# Mutating a nanobody against a HicA family toxin

The target was a bacterial type II toxin-antitoxin system HicA family toxin.

Target sequence: MGKVEKVLKKWGTKPTEVSRDEVVNILKRFGFEFDFKKGSHIVVRHTKLINQANFGALGEFTVPTKKGRTVKGFYLKEILVAISIVKGDE

Starting nanobody, numbered sequentially along the chain: QVQLVESGGGLVRPGGSLRLSCAASGSTSSIDIYGWYRQAPGKQRELVARIIYDDILNYADSVKGRFTISRDNAKNAVYLQMNSLKPEDTAVYYCNALGFSGLFPGYWGQGTQVTVSS

A model of the two together, with the target as the first chain:
Amino acid sequence: MGKVEKVLKKWGTKPTEVSRDEVVNILKRFGFEFDFKKGSHIVVRHTKLINQANFGALGEFTVPTKKGRTVKGFYLKEILVAISIVKGDE
Amino acid sequence: QVQLVESGGGLVRPGGSLRLSCAASGSTSSIDIYGWYRQAPGKQRELVARIIYDDILNYADSVKGRFTISRDNAKNAVYLQMNSLKPEDTAVYYCNALGFSGLFPGYWGQGTQVTVSS
């Protein structure tokens, strides 16, 4: 099992929070694009999310961060769904 | 290598129910995502439901509240409970299995026909 798979399995165990850098690094591996305009929020987009439920016409979602350092575990479910859509459309 | 075999399709009247099963065999420990897709004649294959690990669920809007995906890890099986079936649910239903690894192509079953008709 590679490093990416280990991190994603950890996310599946419903941690309270994870490193913001960990989230960004995993999403980069799957080809997501980012906008860091707001220091505490990350806008995440991927063309394969366009017009998918909960991602809208722009194919994007927002990941709030705590002091720019961590992501609450609540948001990991949406991130995992987004990754699964990108994998499923390959 | 993973092999997927669907079963449980058939002919059912509108308003009826069916339960589809997908038996997975082979290197199944690498599977992170199971999905059900469907393809009606003349249409593209579309997502119906997805389960990530054991309990992160994602459904097409057209089936929310009527269909339920579930997984039995001990049996390496994935199920789709389809209730309140409509003629527009008529399609070949395919089981799909994926890992999050970038080197992992998806695996597909052969499909099982579901026909909803008077």

Every structure and binding outcome here was computed, and nothing was measured.

Step 1. Y53W, I56D and G102F were tried together. In CDR2, Tyr53 had packed against the target's Leu8, Lys9 and Gly12 and hydrogen-bonded to the Leu8 and Lys9 backbone, while Ile56 lay against Lys77. Gly102, in CDR3, only grazed Lys87. The variant came out far behind in the prediction. It had no reliable binding pose, and no single mutation could be blamed.

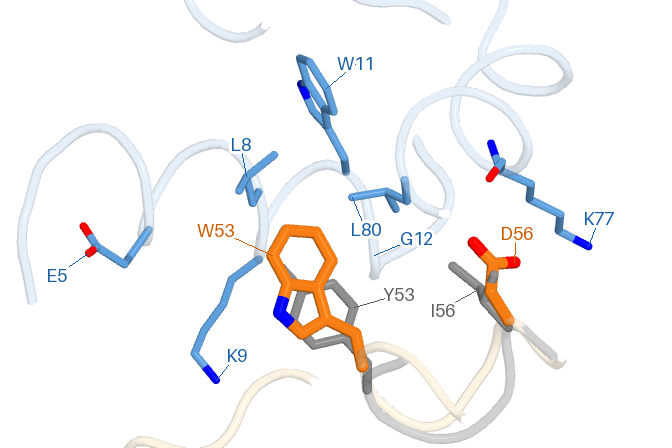
Y53W and I56D overlaid on the parent's pose near Leu8, Lys9 and Lys77, with old side chains gray, new ones orange and target residues blue. The close-ups each come from a single predicted structure, whose polar contacts are dashed; the text counts only contacts that most of the models share.

Step 2. R50V shortened a CDR2 residue that rested on the target's Ser84 and Ile85. The mutation was predicted to be neutral and was not kept. Val50 touched Val81 in a shifted pose, where the nanobody's Leu47 reached Ile85 and Leu98 replaced Ile52 against Ser84. These neighbours probably made up for the arginine.

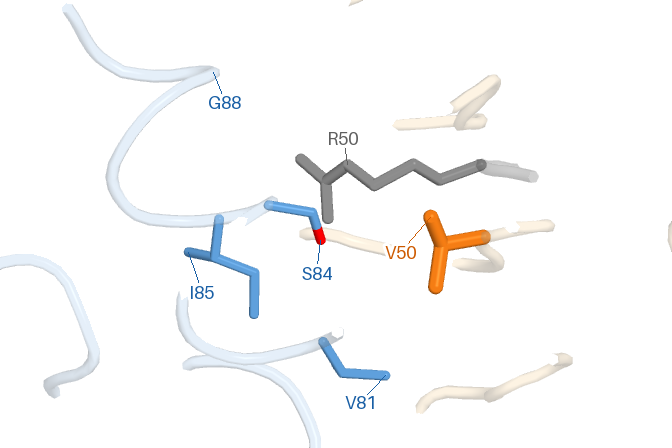
R50V beside the target's Val81, Ser84 and Ile85.

Step 3. I52E, Y53N and S101R altered Ile52, which sat on the target's Leu80, Val81 and Ser84, along with Tyr53 and with Ser101, which hydrogen-bonded to Glu5 and, through its backbone, Lys87. A large predicted loss followed, with no dependable pose. A carboxylate on that greasy helix face would be costly, though it was not tested alone.

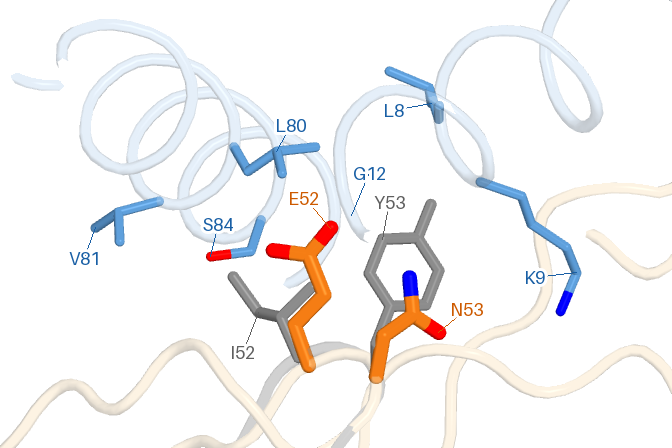
Y53N and I52E superimposed on the parent's pose near the target's Leu8, Leu80 and Val81.

Step 4. R50K, I52S and I56F changed the CDR2 residues lying along the target helix from Lys77 to Ile85. This variant was predicted to bind far worse, and its placement was uncertain. Losing the hydrophobic bulk of Ile52 is one possible cause among the three.

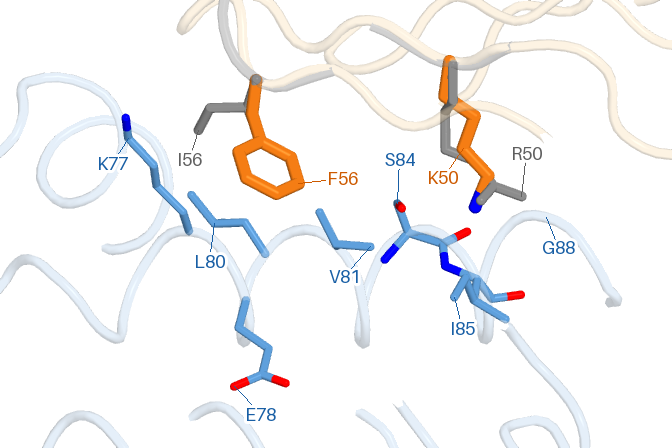
I56F and R50K laid onto the parent's pose along the target's Lys77, Val81 and Ile85.

Step 5. L98E and F100Y both fell in CDR3, where Leu98 leaned on the target's Lys87 and Phe100 nestled against Leu8, Leu80 and Ile83. The pair was predicted to be strongly deleterious. No clear pose emerged; a hydroxyl may suit that nonpolar patch poorly, but the new charge could equally be responsible.

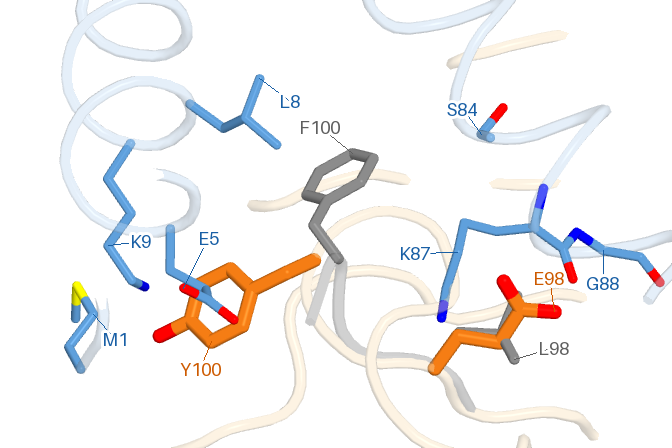
F100Y and L98E overlaid on the parent's pose near the target's Leu8, Ser84 and Lys87.

Step 6. D32E, Y53D and L98F lengthened the CDR1 aspartate that formed a salt bridge with the target's Lys9, and replaced the residues lying on Leu8 and Lys87. The prediction put the variant far behind the parent, without a settled pose. Stripping the ring from position 53 may have contributed.

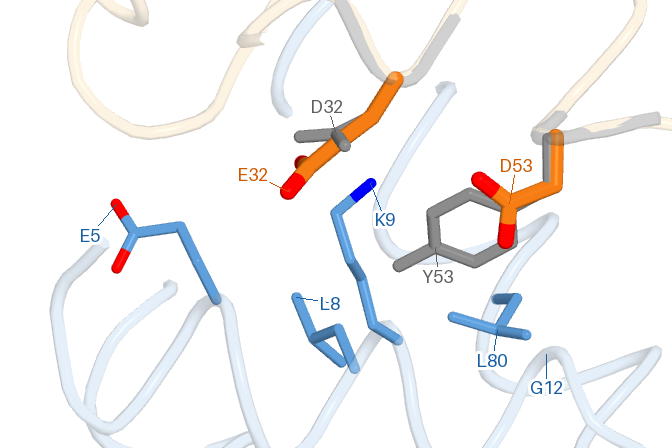
Y53D and D32E set on the parent's pose near the target's Leu8, Lys9 and Gly12.

Step 7. Y53H alone changed the tyrosine that packed on the target's Leu8, Lys9 and Gly12. It was predicted to bind far more weakly, and no trustworthy complex formed. A smaller, more polar ring presumably could not both cover this helix and reach its backbone.

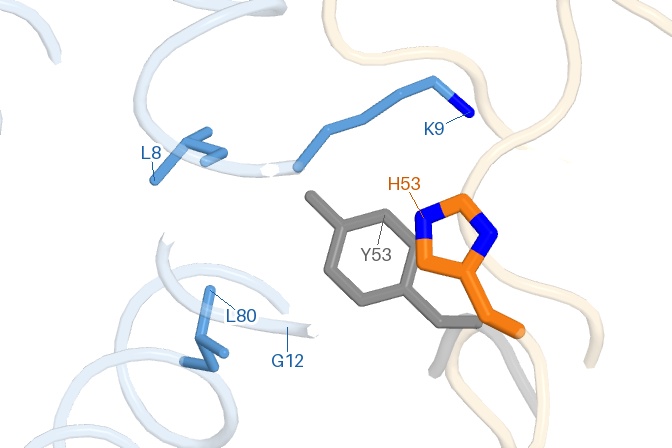
Y53H superimposed on the parent's pose by the target's Leu8, Lys9 and Gly12.

Step 8. F100R replaced the ring held against the target's Leu8, Leu80 and Ile83. The predicted loss was large, and the pose became unreliable. A charged side chain probably had little to gain among these aliphatic residues.

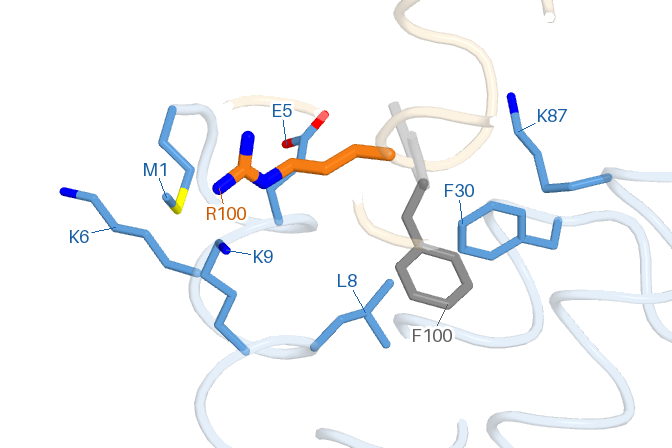
F100R laid onto the parent's pose near the target's Glu5, Leu8 and Lys87.

Step 9. I56L and S101T were conservative changes to the residues meeting the target's Lys77 and Glu5. Predicted binding was essentially unchanged, so the parent stayed. Leu56 packed on Leu80, Thr101 on Val4, and Phe100 gained Ser84. The new packing may have offset the lost serine hydrogen bonds.

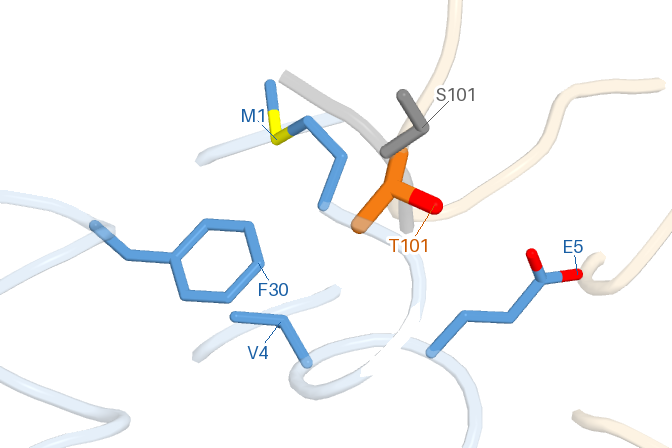
S101T beside the target's Val4 and Glu5.

Step 10. Y53Q returned to the tyrosine that hydrogen-bonded to the target's Leu8 and Lys9 backbone. It was predicted to bind much worse, with no convincing pose. Glutamine can donate hydrogen bonds, so that ability alone seemed insufficient without tyrosine's shape and reach.

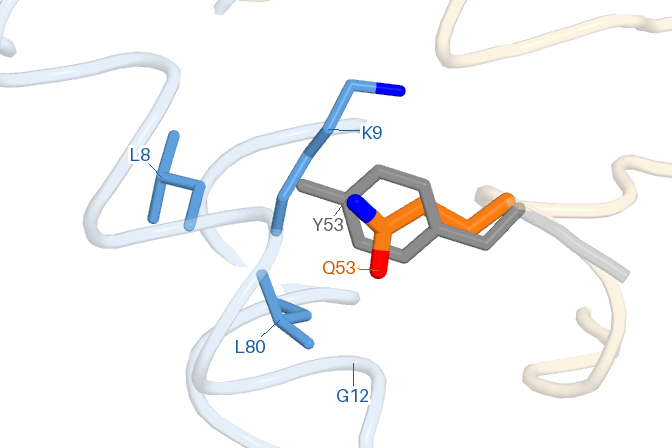
Y53Q overlaid on the parent's pose by the target's Leu8, Lys9 and Gly12.

Step 11. L98F, F100R and G102L changed the CDR3 residues flanking the target's Lys87 and the ring on Leu8, Leu80 and Ile83. The combination came out far behind in the prediction and lacked a credible pose. F100R had done as much alone, so this said little about the other two.

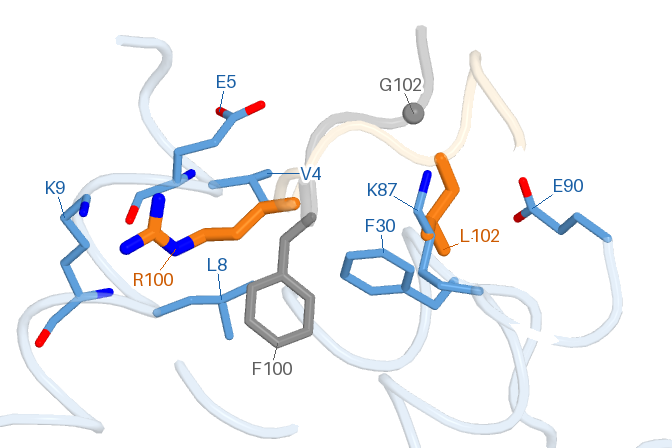
F100R and G102L set on the parent's pose near the target's Glu5, Leu8 and Lys87.

Step 12. L57T changed a CDR2 residue with no consistent contact with the target. It came out ahead in the prediction and became the parent. Thr57 only brushed Val81, and Phe100 picked up Ser84, as it had in neutral step 9. The contacts did not explain the gain.

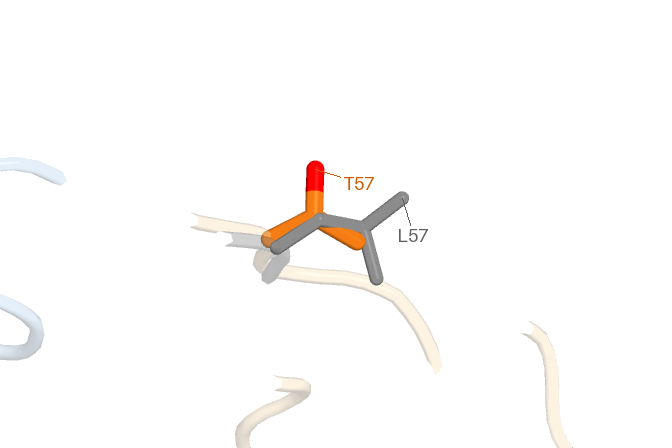
L57T, with no target residue close enough to be drawn.

Step 13. Y53R, L98I and F100T were made next. In this parent Tyr53 also reached the target's Leu80, Leu98 skimmed Lys87 and Gly88, and Phe100 lay on Leu8, Ile83 and Ser84. The mutations were predicted to be severely deleterious, leaving no well-defined pose. Removing both aromatic rings was the likely cause, given the earlier single mutations.

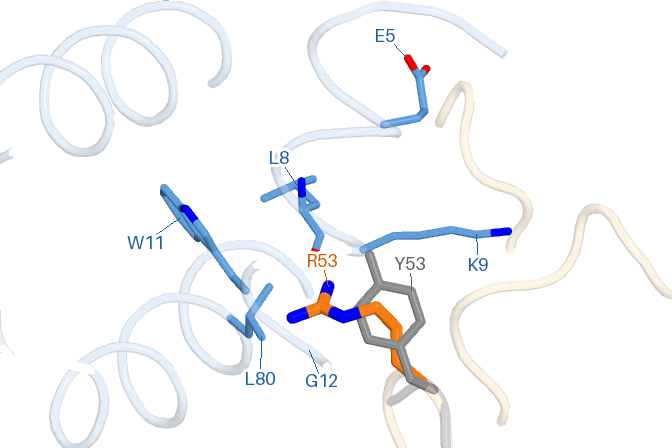
Y53R superimposed on the parent's pose near the target's Leu8, Gly12 and Leu80.

Step 14. I56W enlarged the side chain resting on the target's Lys77. The variant was predicted to bind more weakly. Trp56 spread over Lys14, Leu76, Lys77 and Leu80, but the nanobody's Ile52 left Ser84, and Tyr53 lost its Leu8 packing and its Lys9 hydrogen bond. The indole may have won its contacts by unseating its neighbours.

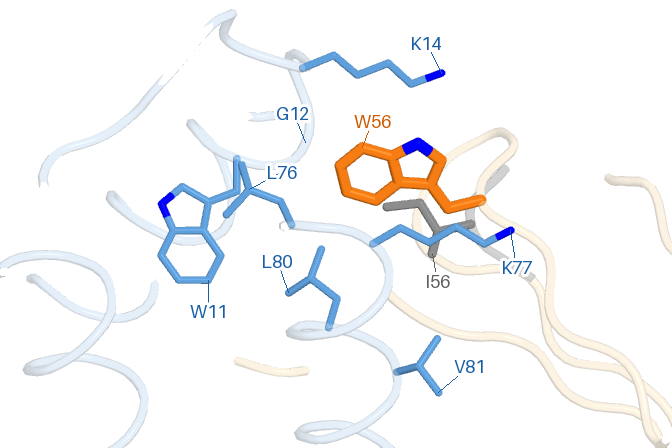
I56W among the target's Lys14, Leu76, Lys77 and Leu80.

Step 15. I56V and S101D trimmed the residue on the target's Lys77 and replaced the serine hydrogen-bonded to Glu5. The result was a predicted loss. Val56 kept Lys77, though Tyr53 slipped off Leu80, and the nanobody's Asp101 and Asp32 both sat close to Glu5. Charge repulsion is a plausible reason, although neither mutation was isolated.

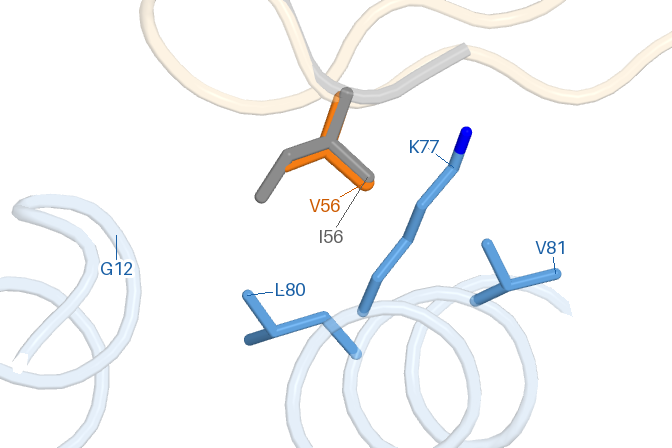
I56V beside the target's Lys77, Leu80 and Val81.

Step 16. D55W, N58Y and G102L replaced a salt bridge to the target's Lys14, a small contact with Val81, and a glycine skimming Glu5 and Lys87. The variant was predicted to bind better, and all three were carried forward. Trp55 packed on Gly12 and Lys14 and hydrogen-bonded to the Gly12 backbone. Tyr58 covered Ala53, Phe55, Val81 and Ile85 of the target and hydrogen-bonded to the Ala53 backbone. Leu102 met Phe30, and framework Leu47 reached Ile85. The broader nonpolar interface apparently outweighed Tyr53's lost packing on Leu8 and Leu80.

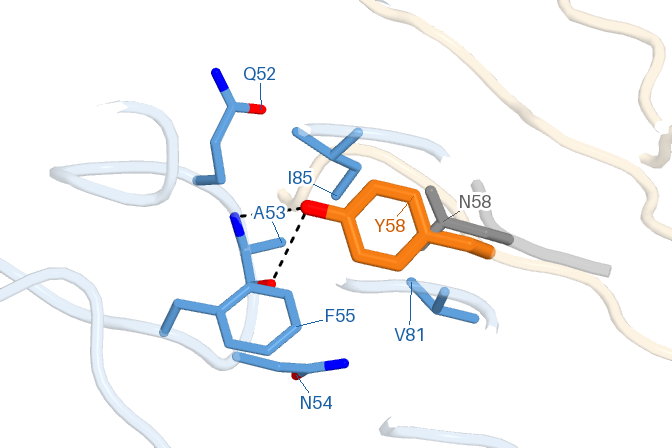
N58Y beside the target's Ala53, Phe55, Val81 and Ile85.

Step 17. Y58N restored asparagine in place of the ring spanning the target's Ala53, Phe55, Val81 and Ile85. It was predicted to bind worse than the new parent. Asn58 kept only Val81, and the nanobody's Leu47, Ile52 and Trp55 each lost some packing. This isolated Tyr58 as a contributor, probably because it bridged the target's loop and helix.

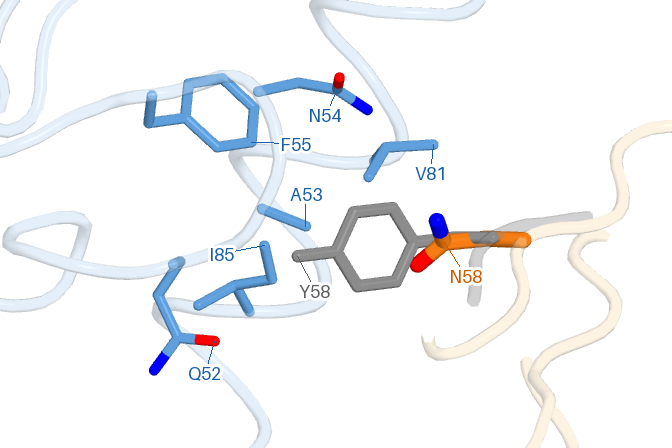
Y58N facing the target's Ala53, Phe55, Val81 and Ile85.

Step 18. W55T, Y58N and L98D removed the ring on the target's Gly12 and Lys14, the bridging tyrosine, and a leucine now against Gly88. The set came out behind in the prediction. Thr55 retained the Gly12 hydrogen bond and Asp98 formed a salt bridge with Lys87, but Asn58 again touched only Val81, and Asp32 lost its salt bridge to Lys9. Y58N alone could account for the direction of the change.

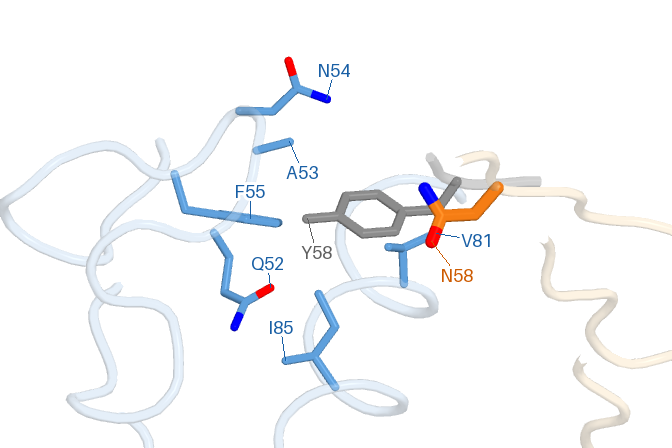
Y58N near the target's Ala53, Phe55 and Val81.

Step 19. R50K and W55Y changed an arginine now hydrogen-bonded to the target's Ser84 and the tryptophan on Gly12 and Lys14. The pair gave a predicted gain and was kept. Lys50 packed on Ser84 and Ile85, while Tyr55 preserved the Gly12 hydrogen bond and the Lys14 packing. Tyr53 regained Leu80 and Ser101 hydrogen-bonded to Glu5, though Phe104 lost a backbone hydrogen bond to Lys87. Slimmer side chains may have let the loops settle, but neither mutation can take sole credit.

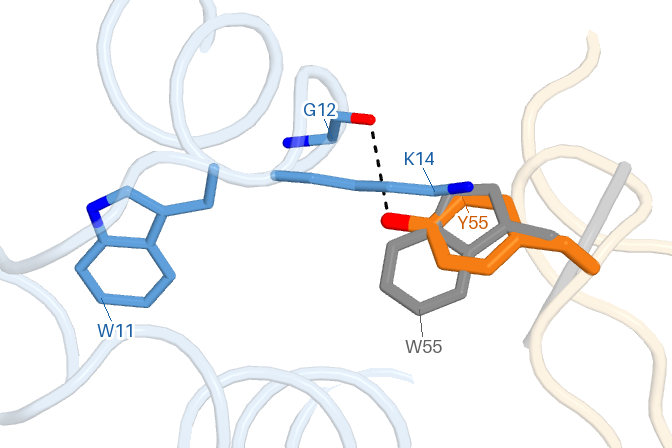
W55Y beside the target's Trp11, Gly12 and Lys14.

The step 19 variant was the best overall. It carried R50K, D55Y, L57T, N58Y and G102L, had a confidently modelled interface, and was predicted to bind far more tightly than the starting nanobody.

Final sequence: QVQLVESGGGLVRPGGSLRLSCAASGSTSSIDIYGWYRQAPGKQRELVAKIIYDYITYYADSVKGRFTISRDNAKNAVYLQMNSLKPEDTAVYYCNALGFSLLFPGYWGQGTQVTVSS

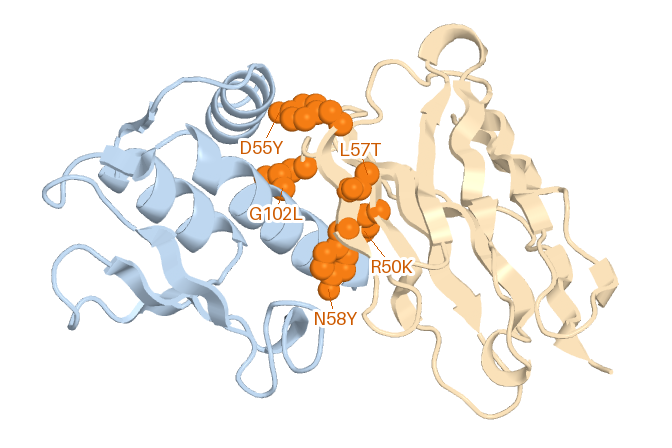
The whole final complex, with the target pale blue, the nanobody pale orange and side chains that differ from the start as orange spheres.

Against this target, the predictions favored aromatic side chains over the helical surface, led by the nanobody's Tyr53, Phe100 and Tyr58. Tyr53 hydrogen-bonded to the backbone of the target's Leu8, Phe100 covered Leu8, Leu80 and Ile83, and Tyr58 joined the Ala53 loop to Val81 and Ile85. Around them, the best design used medium aliphatic residues at 52 and 56, lysine at 50 along Ser84 and Ile85, tyrosine at 55 against Lys14, threonine at 57, a small hydroxyl at 101 for Glu5, and leucine at 102. Of these supporting choices, Thr57 was the only one shown to bring a predicted gain by itself. The predictions disfavored replacing Tyr53 or Phe100 with polar or charged residues, shrinking Tyr58 to asparagine, crowding position 56 with tryptophan and, less certainly, placing an acid next to the target's Glu5.